Antibody edits at the helix and strand surface of a DUF2653 family protein

The binder covers a surface of a DUF2653 family protein where strands lie beside helices. It is an antibody Fv whose heavy chain (HC) rests mainly on the strands, while its light chain (LC) reaches the helices and their charged side chains. All structures and binding effects described here are computed, and none comes from an experiment.

Target sequence: MSLTVLSMDEIINAICLHMAERKGVQATDVQVELSWEEDTGYTAEVWTQGRSQYIVESNIIEAILRYLHTEYNIRAYREDVRLELDEEITAVVHG

Starting design: VH: QITLKESGPTLVKPTQTLTLTCTFSGFGSLLKHLEISWIRQPPGKALEWLALIRYDDEKYNNPSLKSRLTVTKDTSKNQVVLTMTNMDPVDTATYYCARLNVDFDKYYWGQGTLVTVSS VL: DIQMTQSPSSLSTSVGDRVTITCRASQGIYYDLAWYQQKPGKAPKLLIYEANRLASGVASRFSGSGSGTDFTFTISSLQPEDVATYFCQQDYSDEYTFGQGTKLEIK

Residues are numbered sequentially along each chain, not by an antibody scheme. Each trial edits the best design so far and is compared with it.

Trial 1 makes HC Y60F in CDR-H2, where the tyrosine has no lasting contact with the target. The edit is predicted to be about neutral for affinity and is not kept. The phenylalanine also stays clear of the target, so the missing hydroxyl probably has no role at the interface.

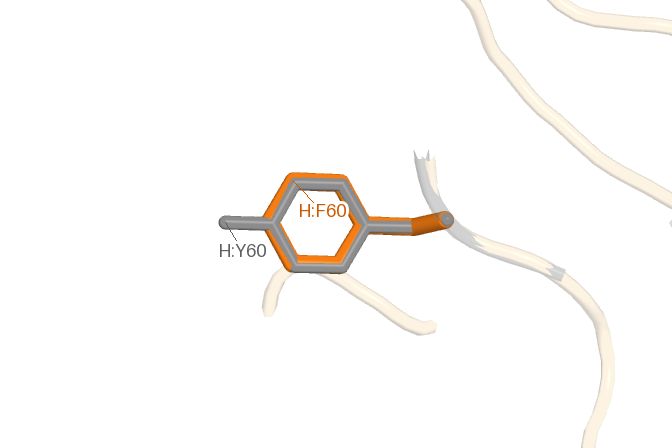
HC Y60F is shown with the old binder laid onto the new pose, the old side chain gray and the new one orange; target residues, blue in close-ups, are too distant to be drawn here. The close-ups each come from a single predicted structure, whose polar contacts are dashed; only those that persist from model to model count as bonds in the text.

Trial 2, LC N52I, replaces a CDR-L2 asparagine that hydrogen-bonds to target R22, on a helix. Put simply, the binder is predicted to stick far less tightly, and the edit is dropped. No reliable bound arrangement emerges. A likely reason is that the branched, nonpolar isoleucine side chain cannot accept a hydrogen bond from arginine.

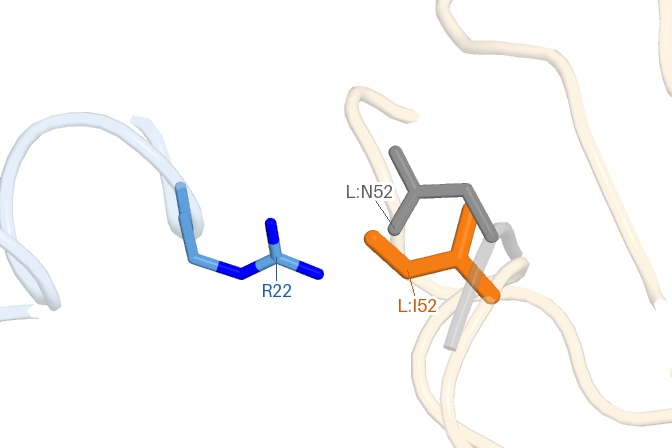
LC N52I is shown beside target R22.

Trial 3, LC D94E, lengthens a CDR-L3 acid that forms a salt bridge with target R51, on a strand. Modeling suggests that the binder roughly retains its affinity, and the aspartate stays. The glutamate makes no persistent contact, which implies that this salt bridge contributes little.

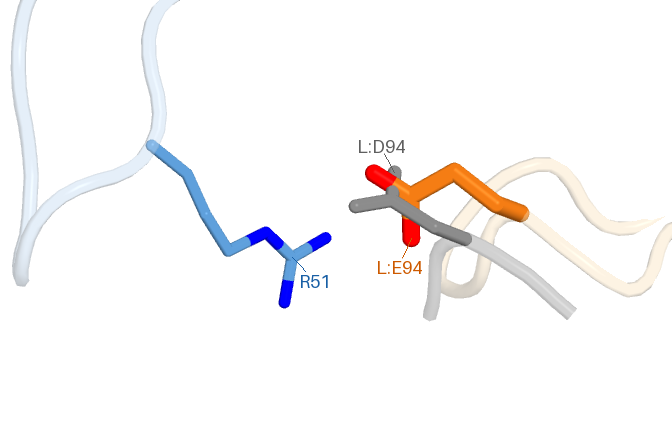
LC D94E is shown beside target R51.

Trial 4 makes LC R53Y in CDR-L2. The arginine hydrogen-bonds to target H18 and forms a salt bridge with target E62, but also lies near the positive charge of target R22. With this edit, predicted binding appears enhanced, and the variant becomes the best design so far. The tyrosine hydrogen-bonds to target H18 and E62 and rests against target N59 and E62. Elsewhere, LC E50 gains a salt bridge with target K23 and LC Y30 meets target R22, while HC L30 leaves target T40 and LC Y92 loses its backbone hydrogen bond to target R51. The neutral ring probably relieves charge repulsion while still serving the polar groups on these helices.

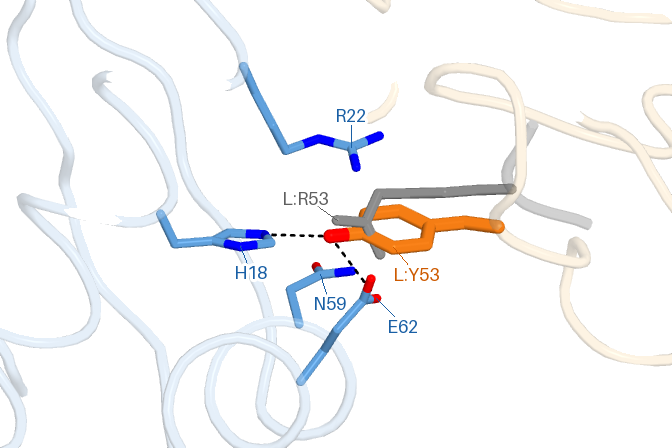
LC R53Y is shown among target H18, R22, N59 and E62.

Trial 5, with LC R53Y carried forward, makes HC F104E in CDR-H3. The phenylalanine lies against target T40, T43 and Y54, and its backbone hydrogen-bonds to that of target Y54. The prediction places the variant far below the best design so far, and it is set aside. Its position on the target is uncertain, so new contacts cannot be assigned. Glutamate presumably gives up the ring's packing and puts a charge where shedding water is costly.

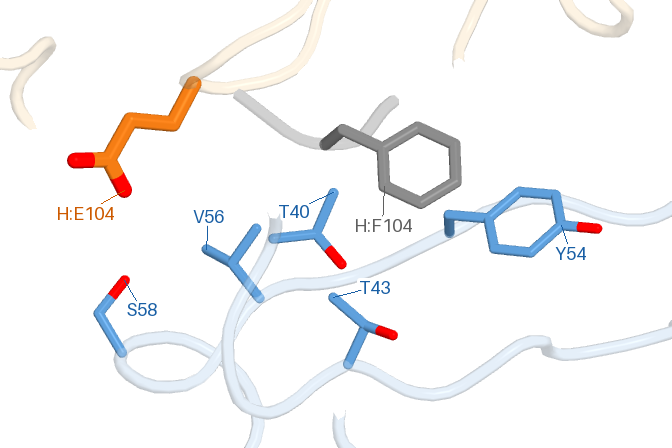
HC F104E is laid onto the earlier design's pose, with target T40, T43, Y54, V56 and S58.

Trial 6, LC N52K, puts lysine in place of the asparagine that hydrogen-bonds to target R22. The modeled interface is plausibly far less stable, and the asparagine is retained. The calculation finds no dependable placement for this binder. Repulsion from target R22 may contribute, but uncharged isoleucine also does badly, so loss of the small hydrogen-bonding amide is the likelier common cause.

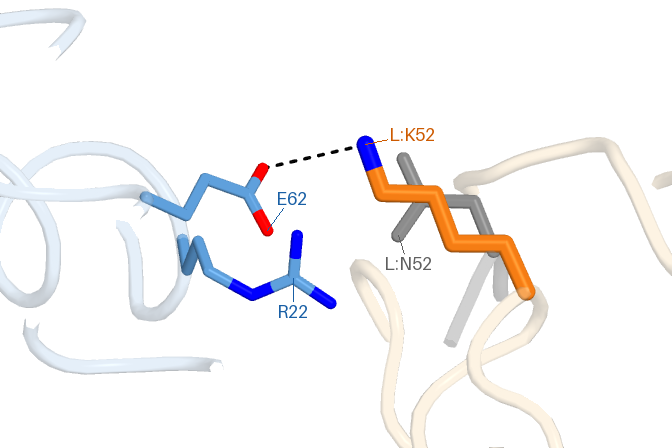
LC N52K is shown with target R22 and E62.

Trial 7, HC H33M, changes a CDR-H1 histidine that sits against target Y54. The edit is predicted to be strongly affinity-reducing and is not kept. Methionine still touches target Y54, but HC D103 no longer packs there, and HC F104 comes away from target T40 and T43. The histidine may therefore help seat CDR-H3 in a way that a flexible side chain cannot.

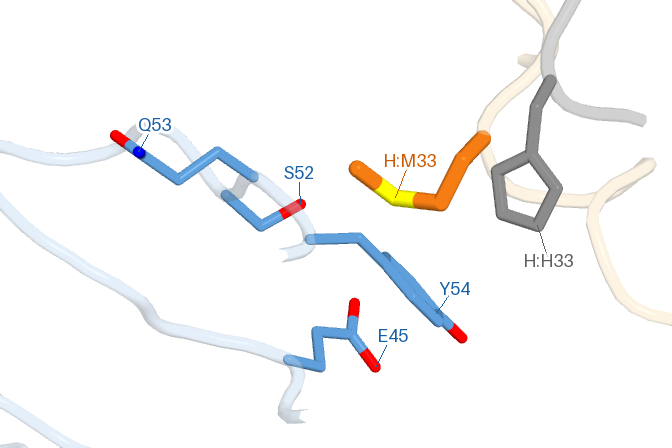
HC H33M is shown with target E45, S52, Q53 and Y54.

Trial 8 makes LC Y96D in CDR-L3, at a tyrosine without a consistent target contact. In short, the binder is expected to stick about as before, so the tyrosine stays. The aspartate finds no partner either. HC L30 gains contact with target Y54 and HC H33 with target S52, while LC Y30 leaves target R22, shifts that seem to add up to little.

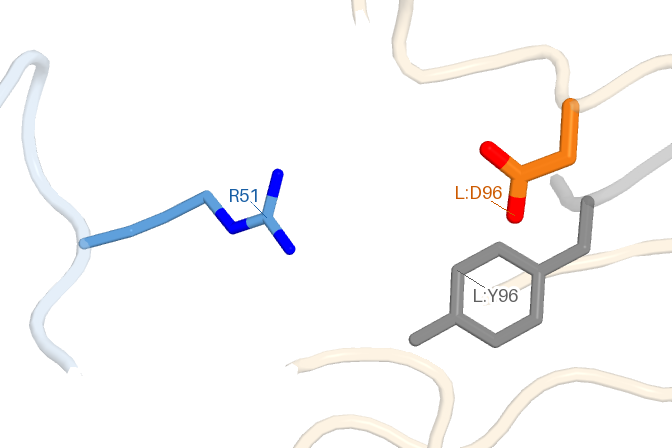
LC Y96D is shown with target R51.

Trial 9 repeats HC Y60F, now alongside LC R53Y, with HC Y60 still out of contact. Modeling suggests essentially unchanged affinity, and the edit is not carried forward. The phenylalanine again has no target partner, and LC Y53 takes over from LC Y30 in packing against target R22. The hydroxyl looks dispensable in both backgrounds.

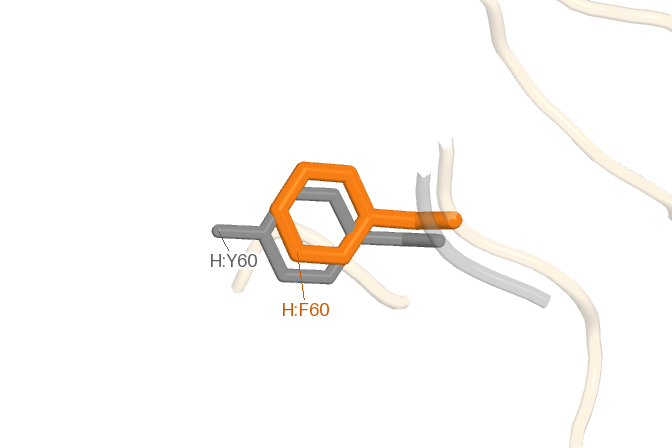
HC Y60F is shown with no target residue near enough to be drawn.

Trial 10, LC D94Y, puts an aromatic ring in place of the aspartate paired with target R51. In its presence, computed binding appears greatly diminished, and the edit is dropped. The tyrosine only grazes target R51, and HC R54 no longer lies near that like charge. Since glutamate loses the salt bridge without penalty, the ring's bulk or the missing negative charge is a better explanation than the broken pair itself.

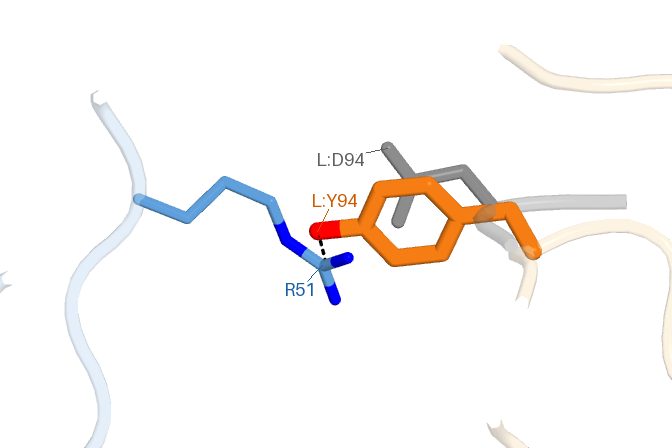
LC D94Y is shown beside target R51.

Trial 11, LC Y31E, replaces a CDR-L1 tyrosine that leans on target R22. Predicted binding falls below that of the best design so far, and the tyrosine is retained. Glutamate still packs against target R22 but forms no salt bridge. Neighboring LC Y30 trades target R22 and G24 for a hydrogen bond to target Q49, and CDR-H1 gains contacts with target D39 and T40. The ring probably gives the arginine a broader surface and helps position CDR-L1.

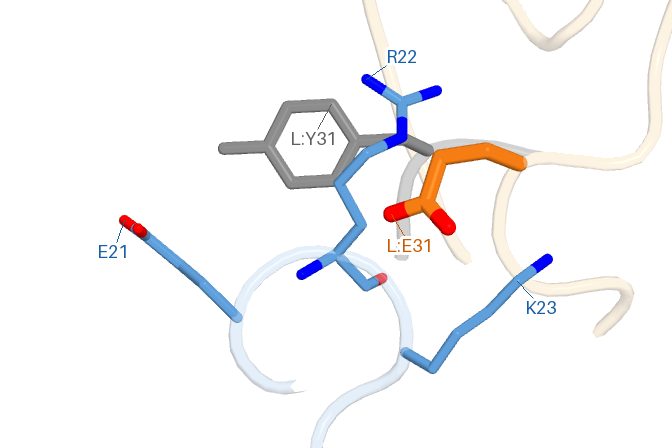
LC Y31E is shown with target E21, R22 and K23.

Trial 12, HC F104T, puts a small polar residue in place of the ring covering target T40, T43 and Y54. The resulting interface is plausibly less stable in the model, and the edit is not kept. Threonine merely brushes target Y54, V56 and N59, and the backbone pairing is gone. HC D103 and D105 also lose their packing on target Y54 and V56, although CDR-H1 gains contacts. Taken with the glutamate result, this suggests that the large nonpolar ring anchors CDR-H3.

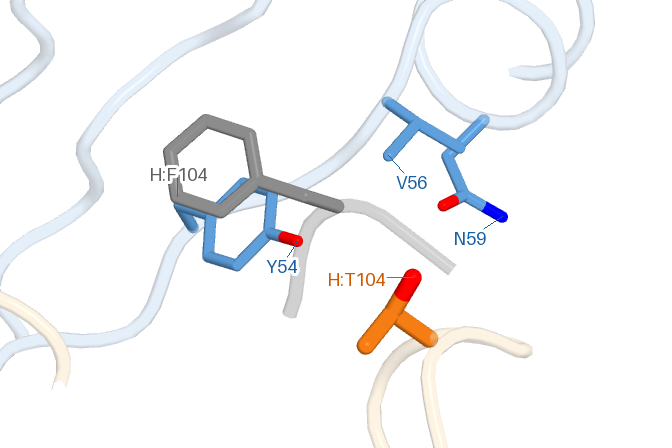
HC F104T is shown with the old binder laid onto the new pose, beside target Y54, V56 and N59.

Trial 13 makes LC D91L in CDR-L3, where the aspartate has no stable target contact in the best design so far. The edit is computed to be affinity-reducing and is set aside. Leucine makes only glancing contact with target R51. HC D103 loses its hold on target Q53 and Y54, while CDR-H1 picks up contacts with target E37, D39 and T40. The edited residue's own contacts do not explain the result, and the effect may pass through CDR-H3.

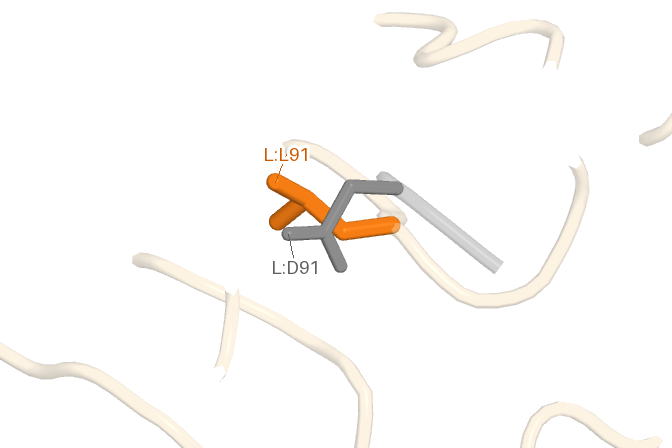
LC D91L is shown with no target residue near enough to be drawn.

Trial 14, HC N101Y, changes a CDR-H3 asparagine that has no regular partner on the target. Put simply, the binder is predicted to stick far more tightly, and this becomes the best design so far. The tyrosine lies against target R51 and hydrogen-bonds to the backbone of target S52. HC K32 gains a salt bridge with target E45 and a hydrogen bond to target Y54, which HC L30 now touches too. The salt bridge from LC D94 to target R51 is lost, as is the packing of HC D103 on target Q53. Tyrosine probably reaches strand surface that asparagine is too short to use.

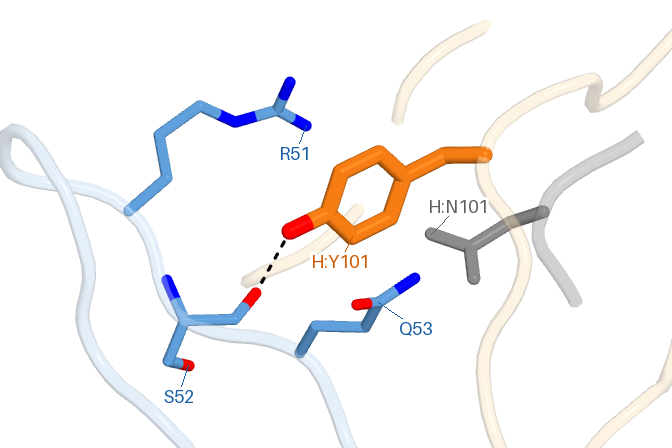
HC N101Y is shown with target R51, S52 and Q53.

Trial 15 tries LC N52K with HC N101Y carried forward, where the asparagine hydrogen-bonds to both target R22 and E62. Modeling suggests that the binder loses affinity, and the edit is dropped. Lysine forms a salt bridge with target E62 but has no bond to target R22. A neutral amide that can both donate and accept hydrogen bonds seems better suited to these opposite charges.

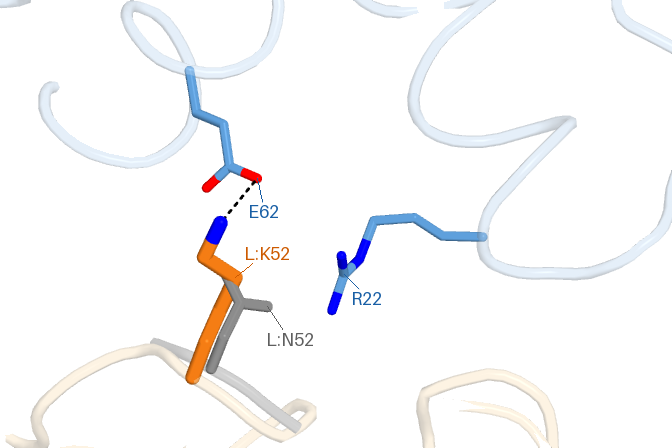
LC N52K is shown beside target R22 and E62.

The best design overall carries LC R53Y/HC N101Y. Its interface is modeled with confidence, and it is predicted to bind far better than the starting design.

Final design: VH: QITLKESGPTLVKPTQTLTLTCTFSGFGSLLKHLEISWIRQPPGKALEWLALIRYDDEKYNNPSLKSRLTVTKDTSKNQVVLTMTNMDPVDTATYYCARLYVDFDKYYWGQGTLVTVSS VL: DIQMTQSPSSLSTSVGDRVTITCRASQGIYYDLAWYQQKPGKAPKLLIYEANYLASGVASRFSGSGSGTDFTFTISSLQPEDVATYFCQQDYSDEYTFGQGTKLEIK

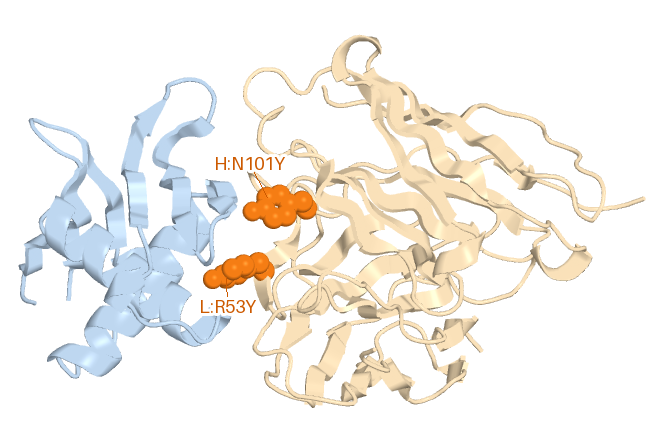
The whole final complex is shown with the target pale blue, the binder pale orange and the side chains of LC R53Y/HC N101Y as orange spheres.

On the strands, the predictions favor aromatic side chains in CDR-H3: tyrosine at HC 101 against target R51 and S52, and phenylalanine at HC 104 over target T40, T43, Y54 and V56, with histidine at HC 33 in support. On the helices, they favor neutral residues that pack or hydrogen-bond around target R22, namely tyrosine at LC 31 and LC 53 and asparagine at LC 52. LC D32 and E50 pair with target K23, though no trial tests them.

The predictions disfavor glutamate or threonine at HC 104, methionine at HC 33, isoleucine or lysine at LC 52, and glutamate at LC 31. They also prefer the acids at LC 91 and LC 94 to the bulkier neutral residues tried there. HC Y60F, LC D94E and LC Y96D appear tolerated but bring no predicted gain.